User: What surface of the ribonuclease P protein component from Erysipelotrichales does this 88-residue minibinder cover?

Target sequence: MQKSYRIKKSQEIEQVMKRGRSKANPYFIVYKYANKETDNFRIAISVGKKVGKAFERNKIKRYIRNVTTEHKHEMNPDYDYFVIARKGVKDLDYATFKEKLEQLYKKMDIIPK

Starting binder: DEEDEEEIRQLLKELLELVEELGDQELRNSIQQFFAILEDLDDGIEQVAEAIREFIAAIRSGNGGYDEAISELTRVILKSFDGIEFVQ

The predicted pose of the binder on its target:
């Protein structure tokens, strides 16, 4: 059951990457994809093993969730998002991390400019 | 490994050139984005290279199947990351 569920999740993330619109900076790649099948937006988050150890990767995932949550009332509920943290984020403090992620969110019209 | 990364980079460049000749902007954009994640790849580098070679072969054969090819490449790339799931 969990194995089947993970396969379905992979296919949904695949659609976001394959058919979504994206932008990148040196720290993040962000995709968005219109999906009206849910009542609220969804976000998938990826941090590769080369970014750091498990605790470092979990911290980065928390940072992405925190930044996104600050903006949840501004985000279109009919979209799925996929955020990939790149190797460069390891050395960022939270203020800079937030700024770099928000820059992409603004460029992609995920949040207001 | 730098040698493996360079091989994948060269394969992606070849693939991008072929996709540009096809005129498929969606595929081009997808391939372009994969350059950004090359240094972030974990395990599965050989499988990524193989998926790119199969994609190149599909274009050169003119046999179609490009949606399946980009899906397979995407799936293989995603295996290099963990903890991926939607949250709300």
């Amino acid at each position: 059951m969990q194995k089947s569920y993970r396969i379905k999740k992979s296919q949904e993330i695949e659609q976001v990457m394959k058919r979504g619109r994206s932008k990148a900076n040196p720290y993040f790649i962000v995709y968005k994809y219109a999906n009206k099948e849910t009542d609220n937006f969804r976000i998938a988050i990826s941090v590769g093993k080369k970014v750091g150890k498990a605790f470092e990767r979990n911290k980065i995932k928390r940072y992405i969730r925190n930044v996104t949550t600050e903006h949840k009332h501004e985000m279109n509920p009919d979209y799925d998002y996929f955020v990939i943290a790149r190797k460069g984020v390891k050395d960022l403090d939270y203020a800079t991390f937030k700024e770099k992620l928000e820059q992409l969110y603004k460029k992609m019209d995920i949040i207001p400019k | 490994d730098e040698e493996d990364e360079e091989e994948i980079r060269q394969l992606l460049k070849e693939l991008l050139e072929l996709v540009e000749e096809l005129g498929d902007q969606e595929l081009r954009n997808s391939i372009q984005q994969f350059f950004a994640i090359l240094e972030d790849l974990d395990d599965g580098i050989e499988q990524v290279a193989e998926a790119i070679r199969e994609f190149i072969a599909a274009i050169r054969s003119g046999n179609g199947g490009y949606d399946e090819a980009i899906s397979e490449l995407t799936r293989v790339i995603l295996k290099s990351f963990d903890g991926i799931e939607f949250v709300q």

Expert: It covers a face where lysines and arginines surround a hydrophobic patch that includes the target's I13, M17 and F82. The binder meets it mainly with helices 2 and 4 and a C-terminal strand and tail. All structures and binding outcomes here are computed, not measured.

User: Is R75G with L78K expected to enhance or reduce affinity?

Expert: It is expected to reduce it sharply, leaving no reliable pose. In helix 4, R75 forms a salt bridge with the target's E14, and L78 rests on the hydrophobic patch. Glycine removes the bridge and lysine brings charge to the patch, so either could be responsible.

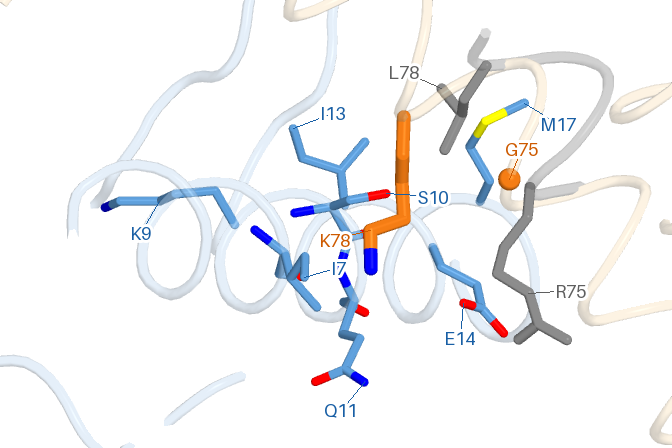
R75G and L78K overlaid on the earlier pose near the target's I13, E14 and M17, with old side chains gray, new ones orange and target residues blue. Each close-up shows one of several predicted models, with close polar atoms joined by dashes; the discussion ignores those that don't recur across predictions.

User: Does D40Q reduce the binder's predicted affinity?

Expert: Yes, greatly, and the model cannot place the binder confidently. D40, in helix 2, pairs with the target's R86 and hydrogen-bonds to its K87 backbone. Glutamine is longer and neutral, so the lost salt bridge is a likely cause.

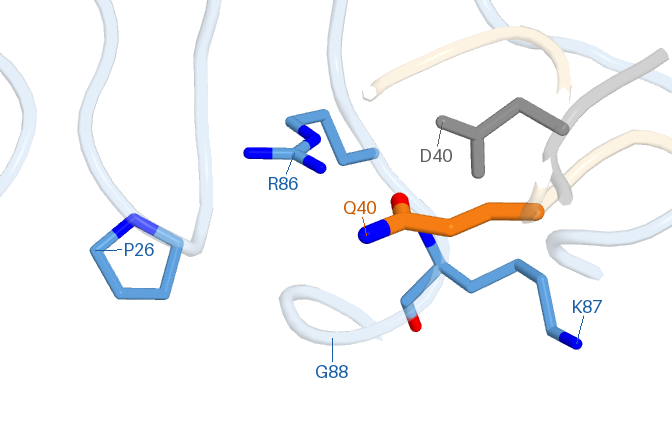
D40Q overlaid on the earlier pose, beside the target's R86 and K87.

User: Is S71Y a predicted upgrade over the running best?

Expert: No, it's a large downgrade, with no dependable pose. This helix 4 serine hydrogen-bonds to the target's E14 and K18, and a tyrosine ring may be too bulky there.

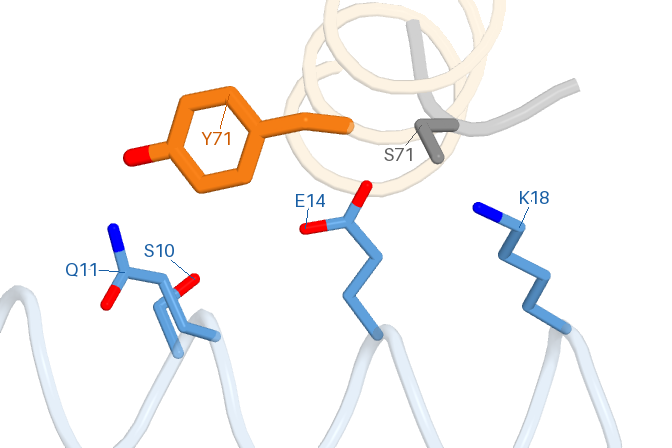
S71Y near the target's E14 and K18.

User: Is I84D likely to harm binding?

Expert: No, it is predicted to help, and it carries forward into the running best. The strand's isoleucine lies against the target's I13, S46 and F82. Aspartate instead forms a salt bridge with the target's K61 and pairs backbones with its I45, while the binder's K79 and S80 gain backbone bonds to the target's K49. These links seem to outweigh the lost hydrophobic contact and the loss of R75's salt bridge.

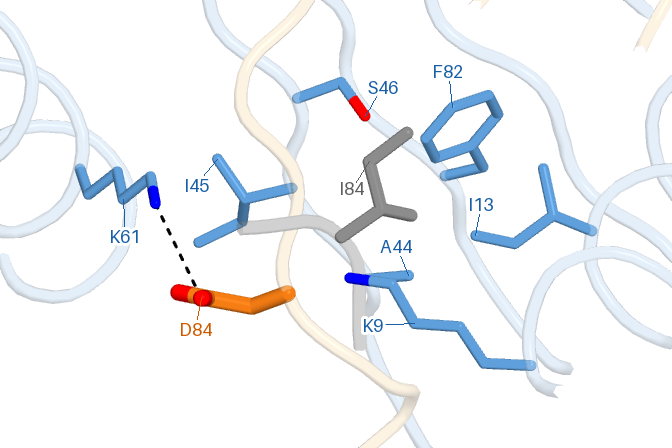
I84D among the target's I13, I45, S46, K61 and F82.

User: Does the F34Y and I37Q variant enhance binding in the model?

Expert: No, it reduces it severely, and no trustworthy pose emerges. In helix 2, F34 grazes the target's M17 and I37 leans on its I29. Both changes add polarity beside hydrophobic side chains, which may explain the shared result.

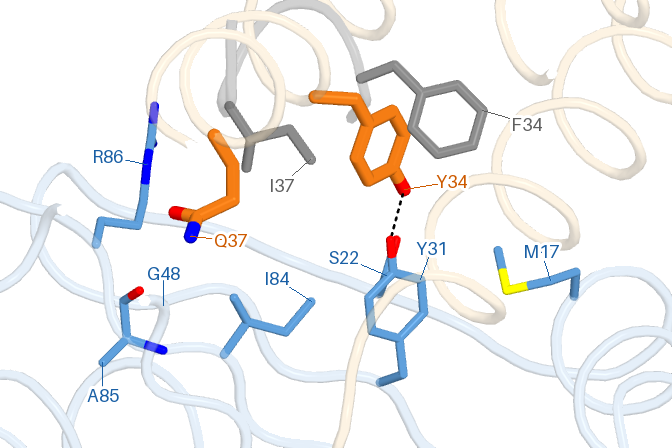
F34Y and I37Q near the target's M17, Y31 and I84.

User: Would I regret ordering L41Y with S80T?

Expert: Probably; predicted binding gets worse. The backbones of L41, in a loop, and S80, in helix 4, bond to the target's K50 and K49 respectively. Tyrosine only brushes K50 and threonine makes no lasting contact, so one or both may disturb the local backbone shape.

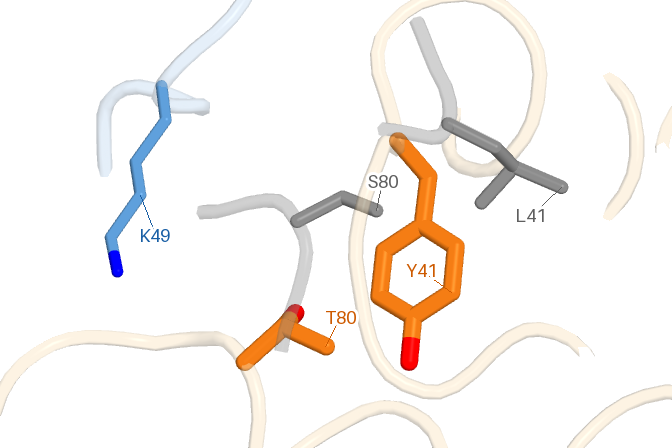
L41Y and S80T with the target's K49.

User: Which way is D82S expected to move affinity?

Expert: It is expected to lower it. In the binder's strand, D82 forms salt bridges with the target's R57 and K61. Serine keeps the backbone pairing with the target's V47 but loses the bridges, suggesting that the charge matters.

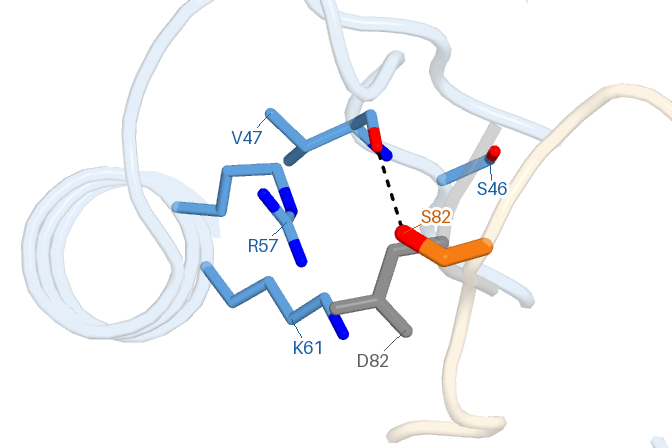
D82S beside the target's V47, R57 and K61.

User: Does L41I weaken predicted binding?

Expert: Yes, it weakens it. Isoleucine retains the backbone bond to the target's K50. Elsewhere, the binder's F86 loses the target's V16 and Q33 gains the target's Y31, but the contacts offer no clear explanation.

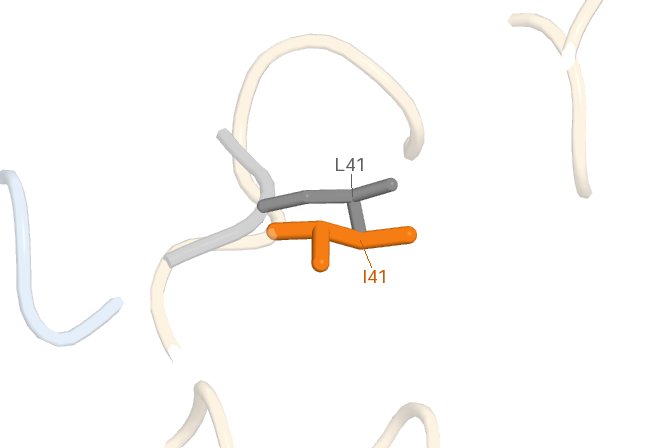
L41I, with no target residue near enough to draw.

User: Would D84P be an upgrade for binding?

Expert: No, it's a predicted downgrade. Proline touches the target's I13 and F82, as isoleucine did, but gives up the K61 salt bridge and, lacking an amide hydrogen, the I45 pairing. This position appears to gain more from those polar links than from hydrophobic contact.

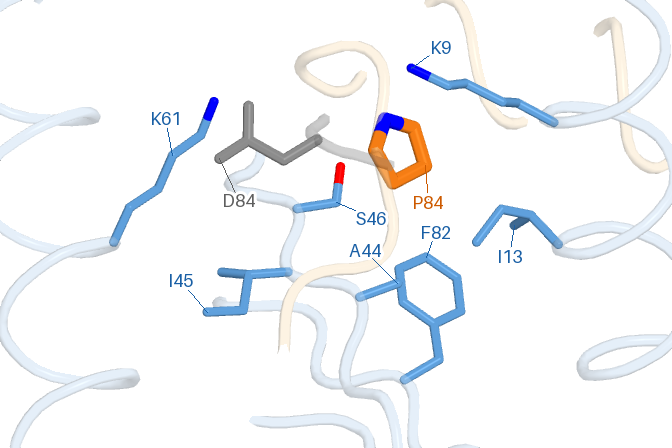
D84P among the target's I13, I45, K61 and F82.

User: Is I70A with E85S likely to be harmful?

Expert: No, a large benefit is predicted, and both changes join the running best. In helix 4, alanine keeps isoleucine's contact with the target's K18. In the tail, glutamate lies against the target's K9, whereas serine only skims K9, I13, I43 and A44. The binder's R75 also regains its bridge to the target's E14. Smaller side chains may let the binder settle better, but neither change can be credited alone.

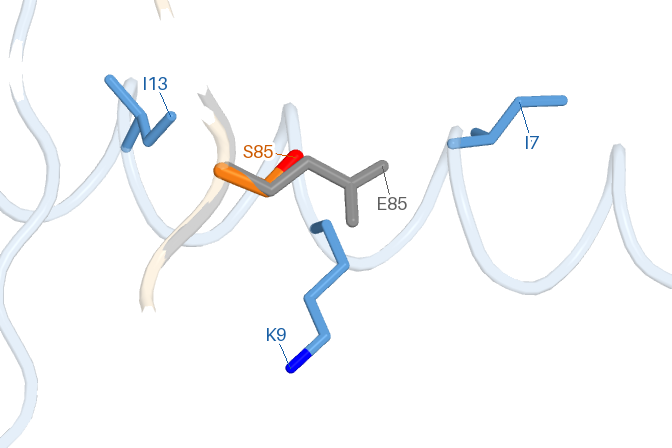
E85S near the target's I7, K9 and I13.

User: Does F81M with V87L enhance modelled binding?

Expert: No, it reduces it greatly, and the pose moves. The strand's F81 covers the target's S46, V47, G48 and I84, while methionine touches its F82 and I84. In the tail, leucine trades valine's backbone pairing with the target's I43 for contact with its K8. Either change could pull this segment out of alignment.

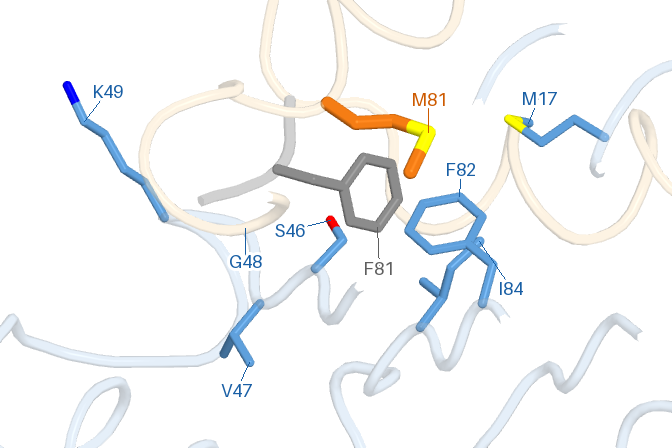
F81M beside the target's S46, V47, G48, F82 and I84.

User: Is N29H with D40Q an order I'd regret?

Expert: Probably; predicted binding gets much worse, without a credible pose. N29, in helix 2, has no stable target contact to lose. D40Q again removes the charge facing the target's R86 and, given its earlier result alone, may be enough.

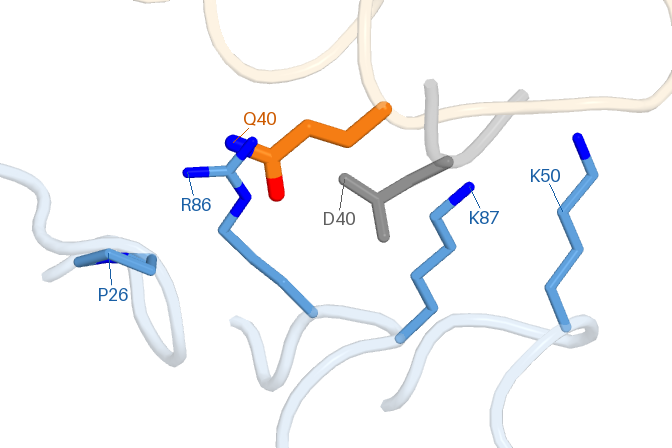
D40Q overlaid on the earlier pose, near the target's K50, R86 and K87.

User: Should A36L with S71D raise or lower affinity?

Expert: It is expected to lower it steeply. In helix 2, leucine loses alanine's backbone bond to the target's R86 and makes only glancing contacts. Aspartate turns serine's hydrogen bond to the target's K18 into a salt bridge, but the binder's D84 loses its bridge to the target's K61. This step cannot separate the changes.

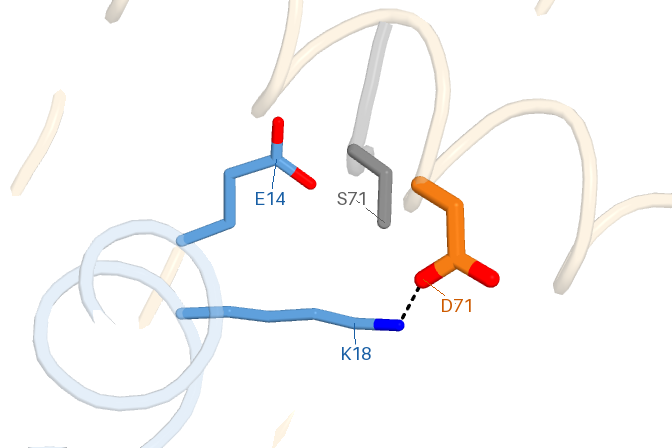
S71D with the target's E14 and K18.

User: Does E39D with S71A reduce predicted affinity?

Expert: Yes, heavily, and no pose is convincing. The backbone of E39, in helix 2, bonds to the target's K50, and aspartate suits helices less well. Alanine lacks the hydroxyl that S71 offers the target's K18. Either could contribute.

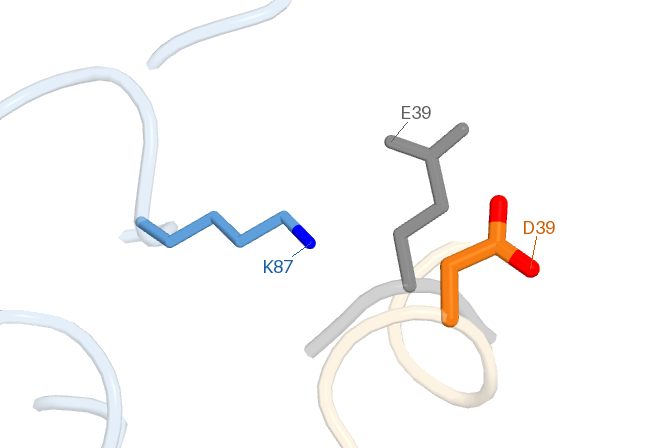
E39D near the target's K87.

User: Is S71D alone an upgrade?

Expert: No, it's a major predicted downgrade, even without A36L. Aspartate bridges to the target's K18 but sits close to its negative E14, and the binder's D84 and F86 lose contacts. Repulsion probably outweighs the new bridge. Together with the tyrosine and alanine variants, this suggests a preference for a small, neutral hydrogen-bonding group.

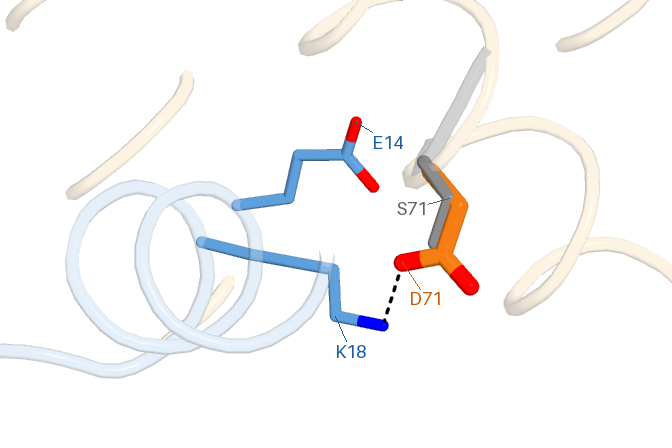
S71D beside the target's E14 and K18.

User: Is N29H with S30R likely to hurt binding?

Expert: Yes, it is predicted to be very harmful. Histidine gains a hydrogen bond to the target's S22, but next door in helix 2, arginine loses serine's bond to the target's M17 backbone. The binder's D24 and D67 also lose bridges to the target's R19 and K18 respectively. A long, positive side chain may fit poorly beside K18, though it is not tested alone.

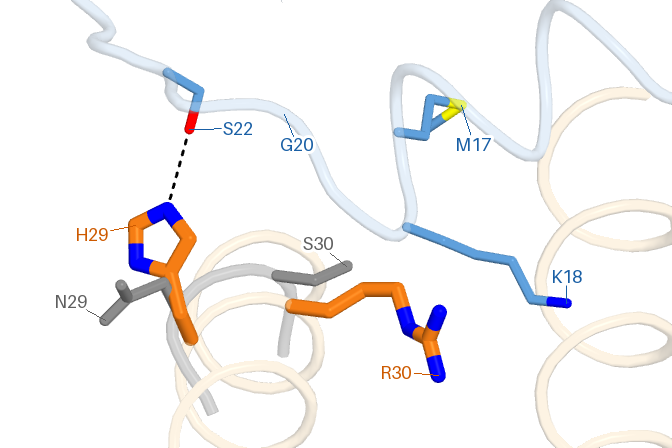
N29H and S30R near the target's M17, K18 and S22.

User: Does the S30I and F34Q variant enhance predicted binding?

Expert: No, it reduces it substantially. Isoleucine still touches the target's K18 but loses the hydrogen bond to its M17 backbone, while glutamine, like phenylalanine, only grazes M17. The missing hydroxyl could matter, as could losing a hydrophobic ring from helix 2.

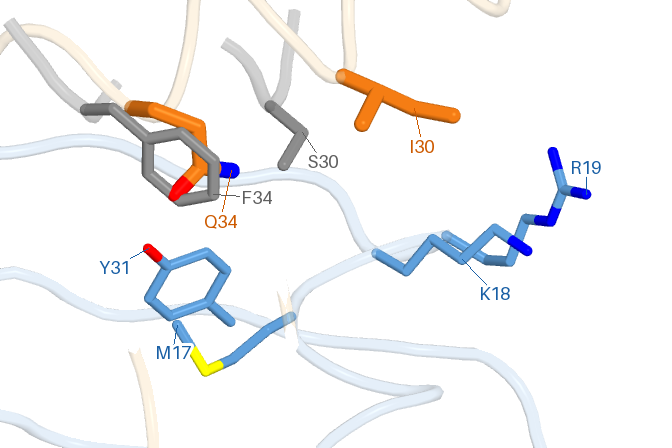
S30I and F34Q near the target's M17, K18, R19 and Y31.

User: Would I regret ordering D82Y?

Expert: Probably; predicted binding gets far worse and the binder repositions. Tyrosine hydrogen-bonds to the target's I45 and S46, abandoning V47, R57 and K61. As with serine, the lost charge is a likely cause, and bulk may add to it.

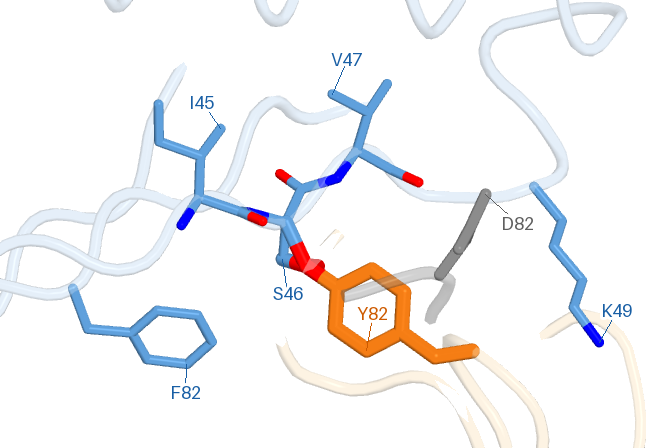
D82Y by the target's I45, S46 and V47, with the old binder overlaid on the new pose.

User: Is N29H alone expected to enhance or reduce affinity?

Expert: It is expected to reduce it. Histidine adds hydrogen bonds to the target's S22 where asparagine has no steady partner, and the binder's Q88 leaves the target's R42. These contacts don't readily explain the drop. It is milder than with S30R, suggesting that arginine adds its own cost.

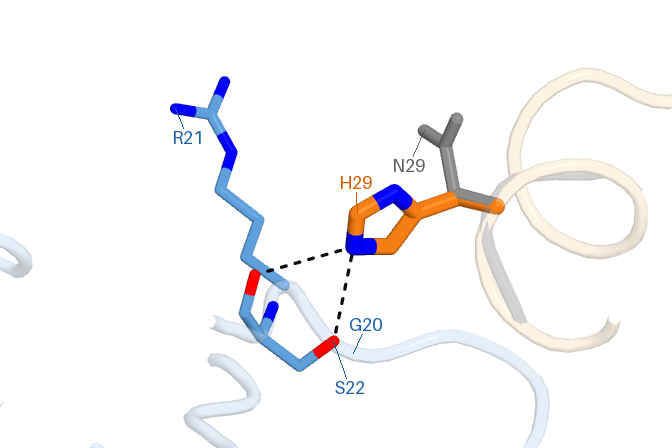
N29H near the target's G20, R21 and S22.

User: Which design comes out best, and what does this target want?

Expert: The best carries I70A, I84D and E85S, with a confidently modelled interface and far better predicted binding than the start.

Final binder: DEEDEEEIRQLLKELLELVEELGDQELRNSIQQFFAILEDLDDGIEQVAEAIREFIAAIRSGNGGYDEAASELTRVILKSFDGDSFVQ

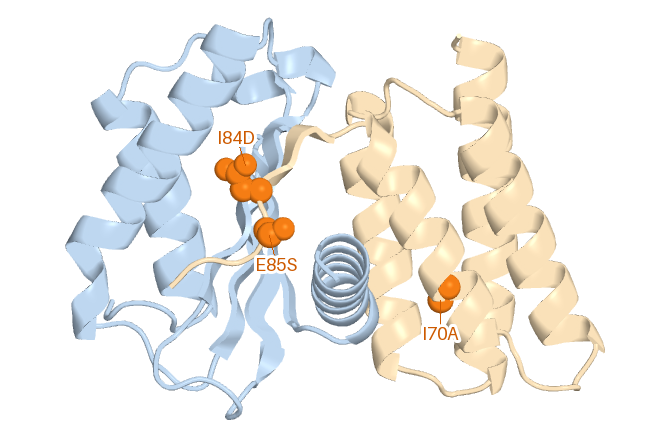
The final complex, with the target pale blue, the binder pale orange and side chains that differ from the start as orange spheres.

The predictions favor acidic side chains facing the target's basic ones: binder D40 at R86, D82 at R57 and K61, and D84 at K61 and R65. They also favor backbone pairing from binder positions 80, 82, 84 and 87 to the target's K49, V47, I45 and I43. Small side chains do well at binder positions 70 and 85, as a pair, and serine is favored at 71 and probably 30.

Hydrophobic contact comes from the binder's I37, L78, F81 and F86, and its R75 pairs with the target's E14, though none of these is changed alone. The predictions argue against removing the acids at binder positions 40, 82 and 84, adding bulk or negative charge at 71, replacing L41 or placing histidine at 29. A new hydrogen bond or salt bridge need not improve predicted binding, especially when existing contacts loosen.